# Fitting a nanobody to bacterial acylphosphatase

The site on this bacterial acylphosphatase poses a mixed chemical problem. Its helices and neighbouring strands set greasy side chains among charged glutamates and arginines, so a binder must cover the former without depriving the latter of water or polar partners.

Target sequence: MTATWQIVVHGLVQGVGFRAACVVEARRIGLAGWVRNRRDGTVEAIAHGEAEQLLALCEWMRQGPPGAQVSSCDVDRTWVAELPLKGFEQRASI

Starting nanobody sequence: QVQLVESGGGLVQAGGSLRLSCAASGSEHDFEAMGWYRQAPGKQRELVAAISRSALNIYADSVKGRFTLSRDNAKNTVYLQMNSLKPEDTAVYYCNVLGGGSYWGQGTQVTVSS

Here is the predicted structure of the unmutated complex.
């Protein structure tokens, strides 16, 4: 059974290659969705797939790429995507 | 190749307990995530619980507070402690692991009598 999660990481997470690394990792795992920077300094991912795939992405995002310092990782497991998700991509910051 | 050995299923009265085990072996030794699904007759397979390498977890709402998932990374084994069992928990329980690919066990039957 698939689900869509919103994952938001806080800390030193922007300007460290987080989004590019997240795209690579999410594609390796096999998730659909996207990642972006937010104006509040966080990185937000919307990911769709099986529970174990989603947990694997969360596990990776809690560490991030070299240079990242993640202070917290918030997960909303009740997220409802309004559009079909295909592939995994970086989206424009907001 | 990954091989999964599931055990611990059986027949139990309502209110009883069972402990399921899934031991994973093969070329992959450090599984990213492991979990349990179940399928009752005439129903779709559904998630029961899953756990990451660092013990991040998720449970189906129907089992929260009654089931506890844990893993022993040294043994590549995941455990599902099922307490306060109900007839609605009757299903074939399948182990699933993620590590280089997704792998499924053959299933173990859990039957809860009223």
């Amino acid at each position: 059974m698939t689900a869509t999660w919103q994952i938001v990481v806080h800390g030193l997470v922007q300007g460290v290659g987080f989004r590019a690394a997240c795209v690579v990792e999410a594609r390796r795992i096999g998730l659909a969705g996207w990642v972006r920077n937010r104006r509040d300094g966080t990185v937000e991912a919307i990911a769709h797939g099986e529970a174990e795939q989603l947990l694997a992405l969360c596990e990776w995002m809690r560490q991030g790429p070299p240079g990242a310092q993640v202070s917290s990782c918030d997960v909303d497991r009740t997220w409802v995507a309004e559009l079909p998700l295909k592939g995994f991509e970086q989206r424009a910051s907001i | 190749q990954v091989q999964l050995v599931e055990s611990g299923g059986g027949l139990v009265q309502a209110g009883g307990s069972l402990r399921l085990s899934c031991a994973a072996s093969g070329s992959e030794h450090d599984f990213e995530a492991m979990g349990w699904y179940r399928q009752a007759p005439g129903k779709q397979r559904e998630l029961v619980a899953a756990i990451s390498r660092s013990a991040l977890n998720i449970y189906a709402d129907s089992v929260k507070g009654r089931f506890t998932l844990s893993r022993d990374n040294a043994k590549n084994t995941v455990y599902l402690q099922m307490n306060s069992l109900k007839p609605e928990d009757t299903a074939v329980y399948y182990c699933n692991v993620l590590g280089g690919g997704s792998y499924w066990g053959q299933g173990t039957q859990v039957t809860v009598s009223s």

All structures and binding effects here are computed predictions, not laboratory measurements. Numbering is sequential along each chain rather than antibody-specific, and the CDRs are the nanobody's three binding loops. Each variant is made from and compared with the working design, the best so far.

## E to L at position 32, A to H at 33, I to L at 51, L to W at 56

Problem: If these CDR1 and CDR2 replacements were made, would binding suffer?

Solution: Yes, predicted binding suffers severely, and the variant is dropped. Originally, binder E32 forms a salt bridge with target R28, A33 rests on target E52, I51 grazes target L55, and L56 meets target C58 and R62. The variant has no reliable modelled position, so no single replacement can be blamed.

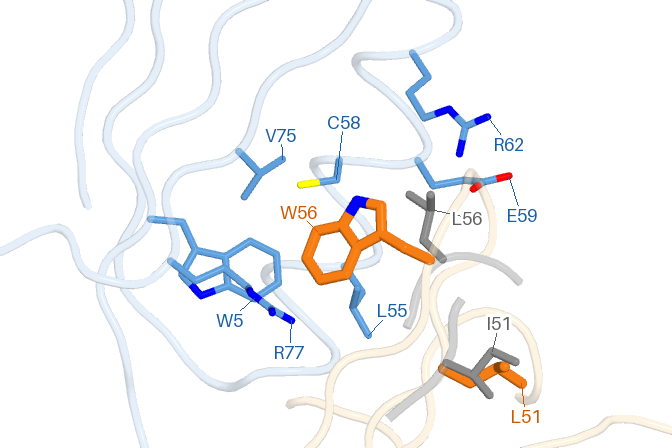
L to W at position 56 and I to L at 51, overlaid on the earlier pose near target W5, L55 and R62, with old side chains gray, new ones orange and target residues blue. The close-ups each come from a single predicted structure, whose polar contacts are dashed; the discussion ignores those that don't recur across predictions.

## L to Y at position 98

Problem: True or false: this CDR3 replacement would cost the binder some binding.

Solution: False; predicted binding is retained. Binder L98 lies against target E52 and Q53, whereas Y98 meets E52 and A56. Other contacts come and go, apparently with little net effect, and the working design stays unchanged.

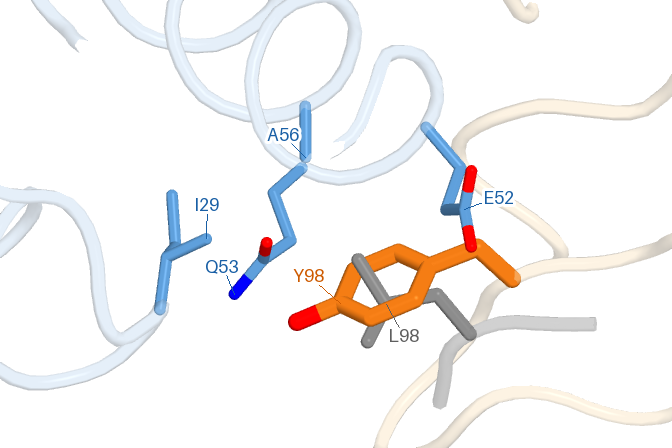
L to Y at position 98, beside target E52, Q53 and A56.

## D to R at position 30, N to I at 57, L to Y at 98

Problem: Rate these replacements, one per CDR, as positive, negative or null for affinity.

Solution: Positive, by prediction, and all three are kept. Binder Y98 now also reaches target I29, while binder E32 loses both its salt bridge to target R28 and its unfavorable proximity to target E25. Since Y98 alone is neutral, the other replacements probably matter. Their contacts do not show how: position 30 has no lasting partner before or after, and position 57 only brushes the target.

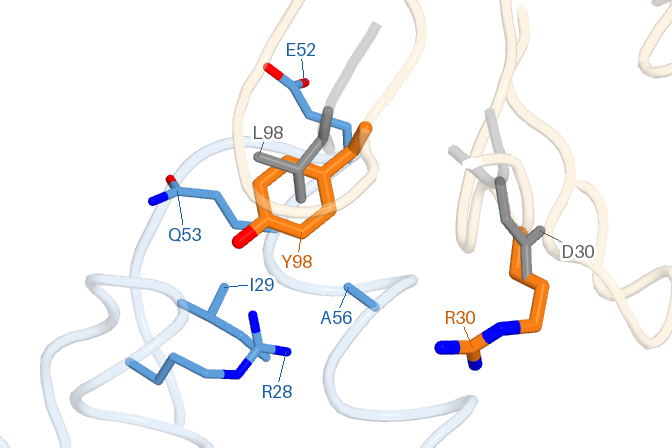
L to Y at position 98 and D to R at 30, with target R28, I29, E52 and A56.

## I to W at position 51

Problem: Does this CDR2 replacement make the association less stable?

Solution: Yes, the computed association is far less stable, and the variant is discarded. Binder I51 hardly touches target L55, yet W51 leaves no credible pose. The bulky indole may disturb the nanobody's own packing beneath the loop.

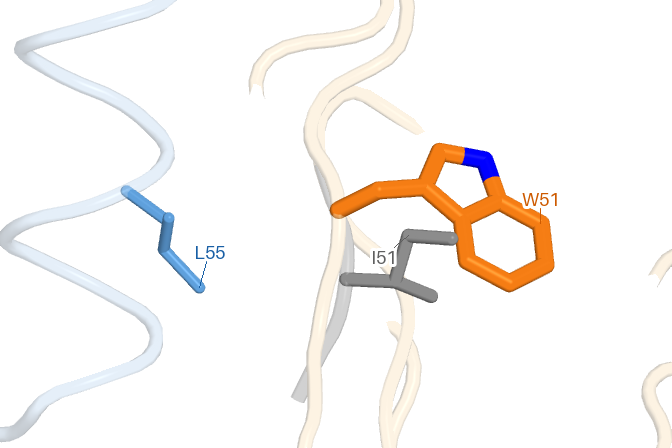
I to W at position 51, near target L55.

## S to R at position 52, Y to M at 98, S to R at 102

Problem: How do these CDR2 and CDR3 replacements affect recognition of the target?

Solution: Predicted recognition suffers greatly, so none is kept. Binder S52 and S102 hydrogen-bond to target E59 and E52 respectively, and Y98 covers target I29, E52 and A56. No dependable complex emerges afterward. Arginine complements glutamate's charge but may not fit where serine does; the individual effects remain unknown.

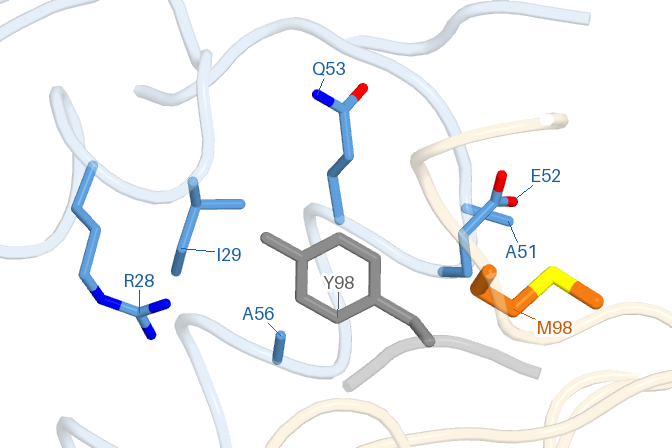
Y to M at position 98, overlaid on the earlier pose near target I29, E52 and A56.

## A to Y at position 33, I to V at 58, Y to H at 59, Y to K at 98

Problem: If these replacements across the three CDRs were made, would binding suffer?

Solution: Yes, predicted binding falls sharply, and the working design stands. Beforehand, binder A33 sits against target E52 and L55, I58 meets target W5, L55 and R77, and Y59 skims R77. The variant cannot be placed confidently. Crowding at 33 and losing the ring at 98 are plausible but untested causes.

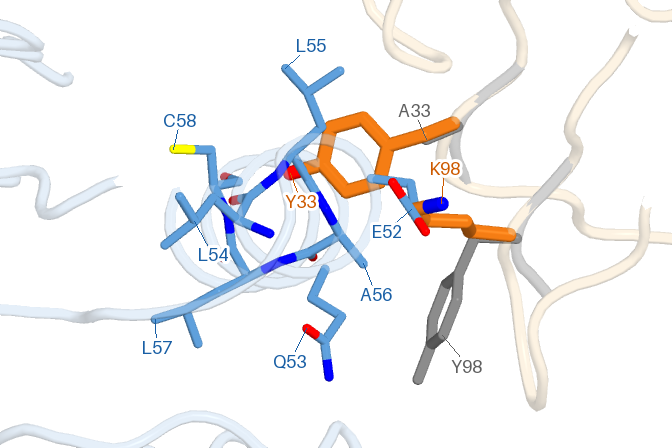
Y to K at position 98 and A to Y at 33, overlaid on the earlier pose near target E52, L55 and A56.

## R to Y at position 53, S to N at 102

Problem: True or false: these CDR2 and CDR3 replacements would cost some binding.

Solution: False; the model gains binding, and both carry forward. Binder Y53 packs against target E59 in place of R53's salt bridge, and binder R30 takes over that charge pairing. Binder N102 keeps serine's hydrogen bond to target E52 and adds packing. Either replacement, or both, could account for the gain.

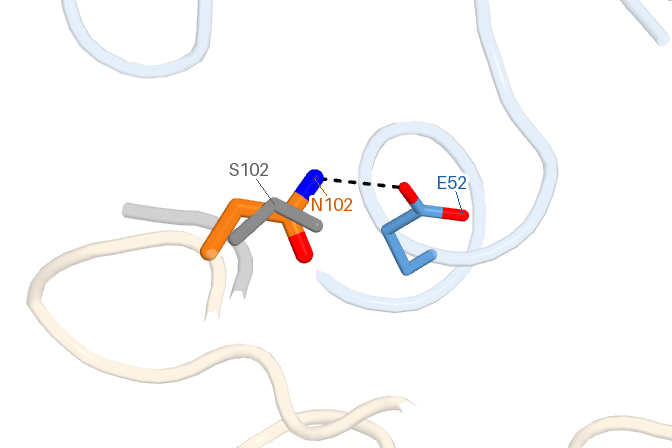
S to N at position 102, beside target E52.

## E to P at position 32

Problem: Rate this CDR1 replacement as positive, negative or null for affinity.

Solution: Most likely positive, according to the prediction, so proline stays. Binder P32 touches target A56 and E59 just as E32 does. It may help by removing a negative charge beside E59 or by stiffening the loop. Elsewhere, binder L56 gains target W5, and I58 exchanges target R77 for A51.

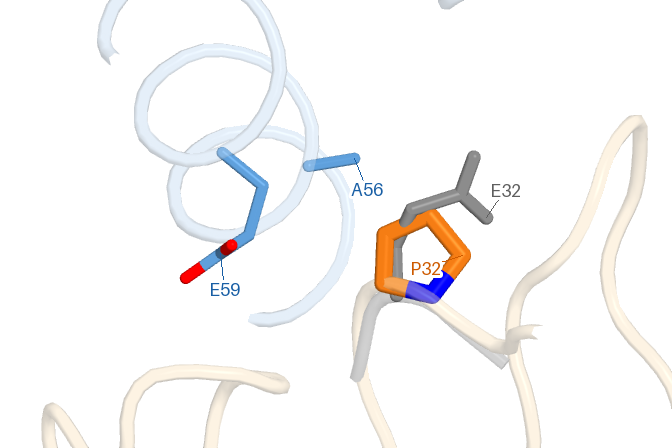
E to P at position 32, against target A56 and E59.

## S to Y at position 52, N to K at 102

Problem: Do these CDR2 and CDR3 replacements make the association less stable?

Solution: Yes, predicted stability drops steeply, and both are rejected. Binder S52 nestles against target L55 and hydrogen-bonds to target E59, while N102 by now only grazes target E52. The variant yields no trustworthy pose. As with the arginine pair, crowding at 52 is plausible, but position 102 changes too.

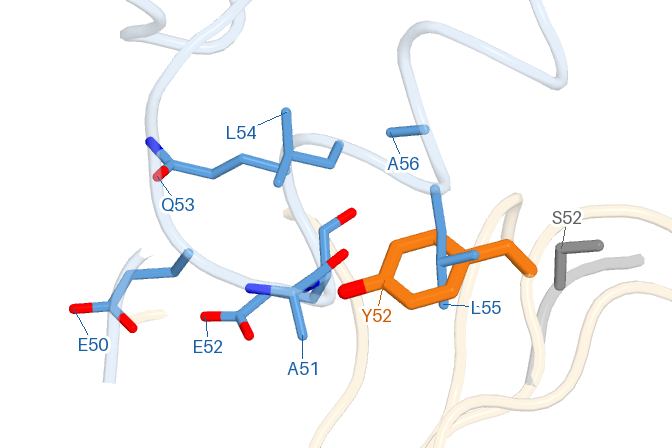
S to Y at position 52, overlaid on the earlier pose near target E52, L55 and A56.

## R to H at position 30, S to G at 52, I to F at 57

Problem: What do these CDR1 and CDR2 replacements do to recognition?

Solution: Recognition is predicted to suffer, and the variant is set aside. Binder H30 loses arginine's salt bridge to target E59, and G52 gives up serine's hydrogen bond to it. Binder F57 preserves the backbone hydrogen bond to target R77. Weaker pairing with E59 may be responsible, despite a new backbone bond from binder Y53.

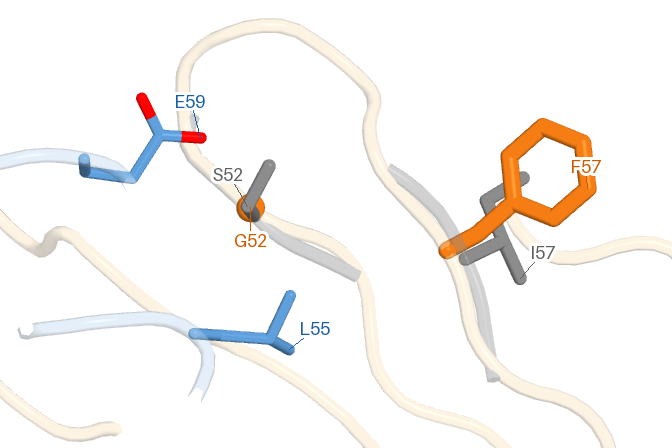
S to G at position 52 and I to F at 57, with target L55 and E59.

## A to V at position 33

Problem: If this CDR1 alanine became valine, would binding suffer?

Solution: Yes, computed binding weakens, so alanine stays. Binder V33 keeps target E52 and L55 and reaches A56, but neighbouring binder P32 loses A56. The extra bulk seems to trade one contact for another, which does not fully explain the decline.

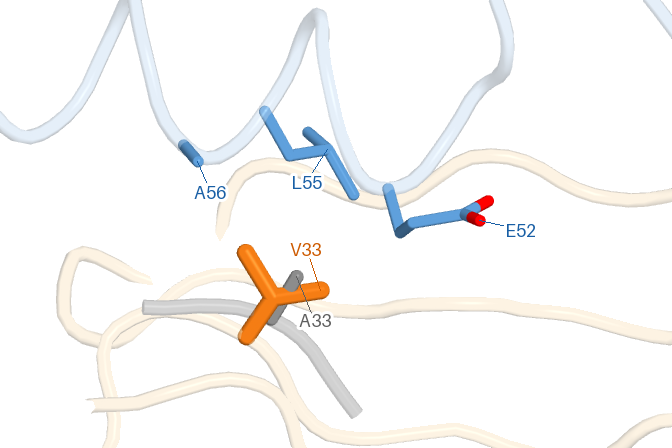
A to V at position 33, against target E52, L55 and A56.

## S to I at position 54, Y to F at 98

Problem: True or false: these CDR2 and CDR3 replacements would cost some binding.

Solution: True, the prediction shows a loss, and neither is adopted. Binder S54 hydrogen-bonds to target E59 and R62, whereas I54 merely leans on them, and binder Y53 loses E59. Binder F98 keeps tyrosine's packing partners. The missing polar bonds at 54 are the likelier cause, though this pair cannot establish it.

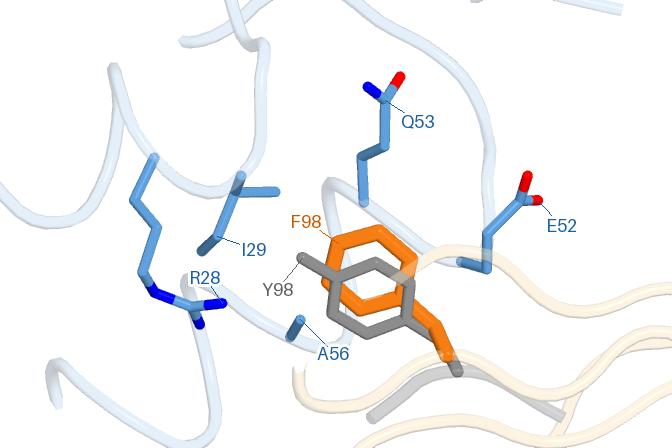
Y to F at position 98, beside target I29, E52 and A56.

## A to L at position 33, I to D at 58

Problem: Rate these CDR1 and CDR2 replacements as positive, negative or null for affinity.

Solution: Strongly negative in the prediction; the working design is unchanged. Binder I58 covers nonpolar target W5, A51 and L55, a poor setting for aspartate's charge. Leucine may also crowd the space between binder position 33 and target E52 and L55. With no convincing pose, these explanations cannot be separated.

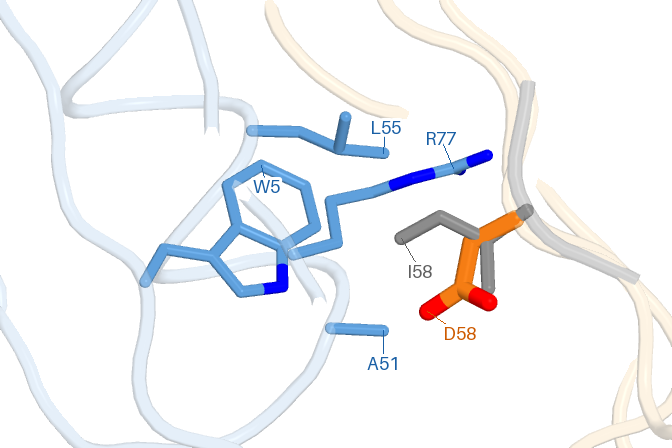
I to D at position 58, overlaid on the earlier pose near target W5, A51 and L55.

## R to G at position 30

Problem: Does this CDR1 replacement make the association less stable?

Solution: Yes, the modelled association is less stable, so arginine remains. Binder G30 makes no lasting target contact, and new packing between binder N96 and target E52 apparently cannot compensate. Tested alone, this replacement suggests that R30's salt bridge to target E59 contributes.

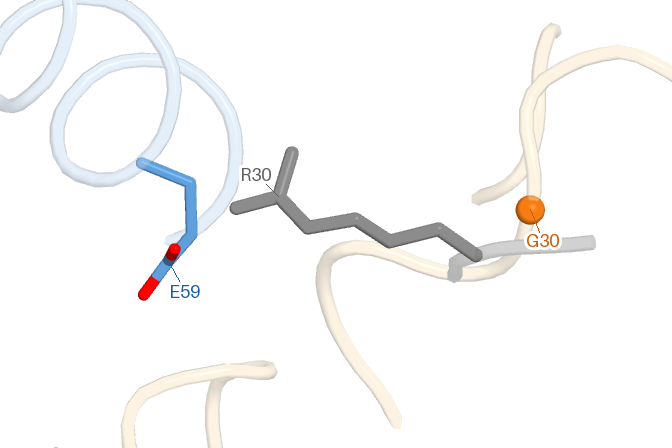
R to G at position 30, near target E59.

## L to F at position 56

Problem: How does this CDR2 replacement affect recognition?

Solution: Predicted recognition declines, and leucine is retained. Binder F56 keeps target W5 and L55 and adds R77. However, binder I57 loses its backbone hydrogen bond to R77, and I58 loses target A51. The ring appears to gain contact at its neighbours' expense.

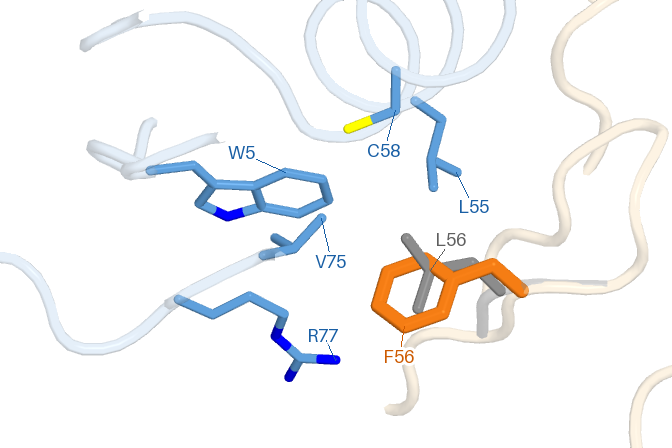
L to F at position 56, among target W5, L55 and R77.

## A to V at position 33, I to V at 58, G to D at 99, G to V at 101

Problem: If these replacements across the three CDRs were made, would binding suffer?

Solution: No, predicted binding improves, and all four are kept. Binder V33 again takes target A56 from P32, and V58 preserves isoleucine's partners. Neither CDR3 glycine has a steady target contact; afterward, V101 still has none, but D99 forms a backbone hydrogen bond to target R28. Binder Y98 adds a hydrogen bond to the backbone of target I29 and packing against Q53. No replacement can be singled out, but V33, unfavorable alone, is evidently acceptable in this company.

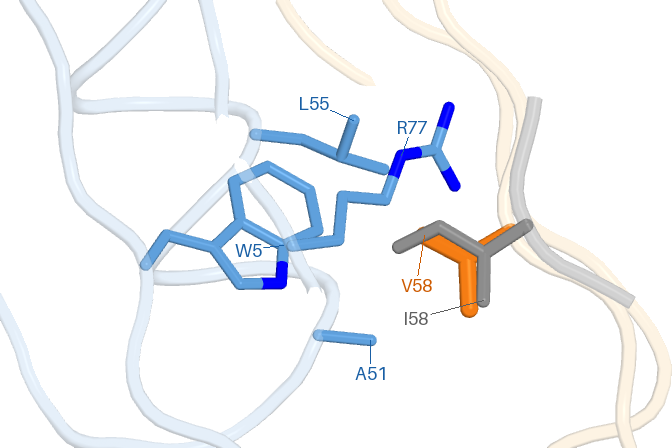
I to V at position 58, with target W5, A51 and L55.

## What the predictions favor

That last variant is the best overall, with a confidently modelled interface and far better predicted binding than the start.

Final sequence: QVQLVESGGGLVQAGGSLRLSCAASGSEHRFPVMGWYRQAPGKQRELVAAISYSALIVYADSVKGRFTLSRDNAKNTVYLQMNSLKPEDTAVYYCNVYDGVNYWGQGTQVTVSS

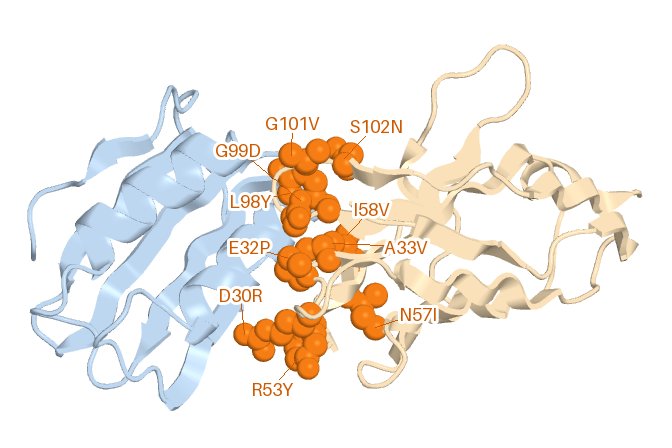
The final complex, target pale blue and binder pale orange, with side chains that differ from the start as orange spheres.

The predictions favor surrounding target E59 with complementary groups: a positive R30, a small hydrogen-bonding S54, and packing from P32 and Y53. Target W5, A51 and L55 suit aliphatic side chains, with leucine at binder position 56 and isoleucine or valine at 58, while binder I57 holds target R77 through its backbone. Framework Y37 hydrogen-bonds to target E52, and Y98 spans target I29, E52, Q53 and A56, beside D99's backbone bond to R28.

Binder positions 33 and 52 appear to need small side chains, with serine at 52 and valine at 33 only in a suitable context. The clearest things to avoid are tryptophan at 51, phenylalanine at 56 and losing arginine at 30. Charge at 58 and loss of the hydroxyl at 54 also look unfavorable, although both are tested only alongside other replacements.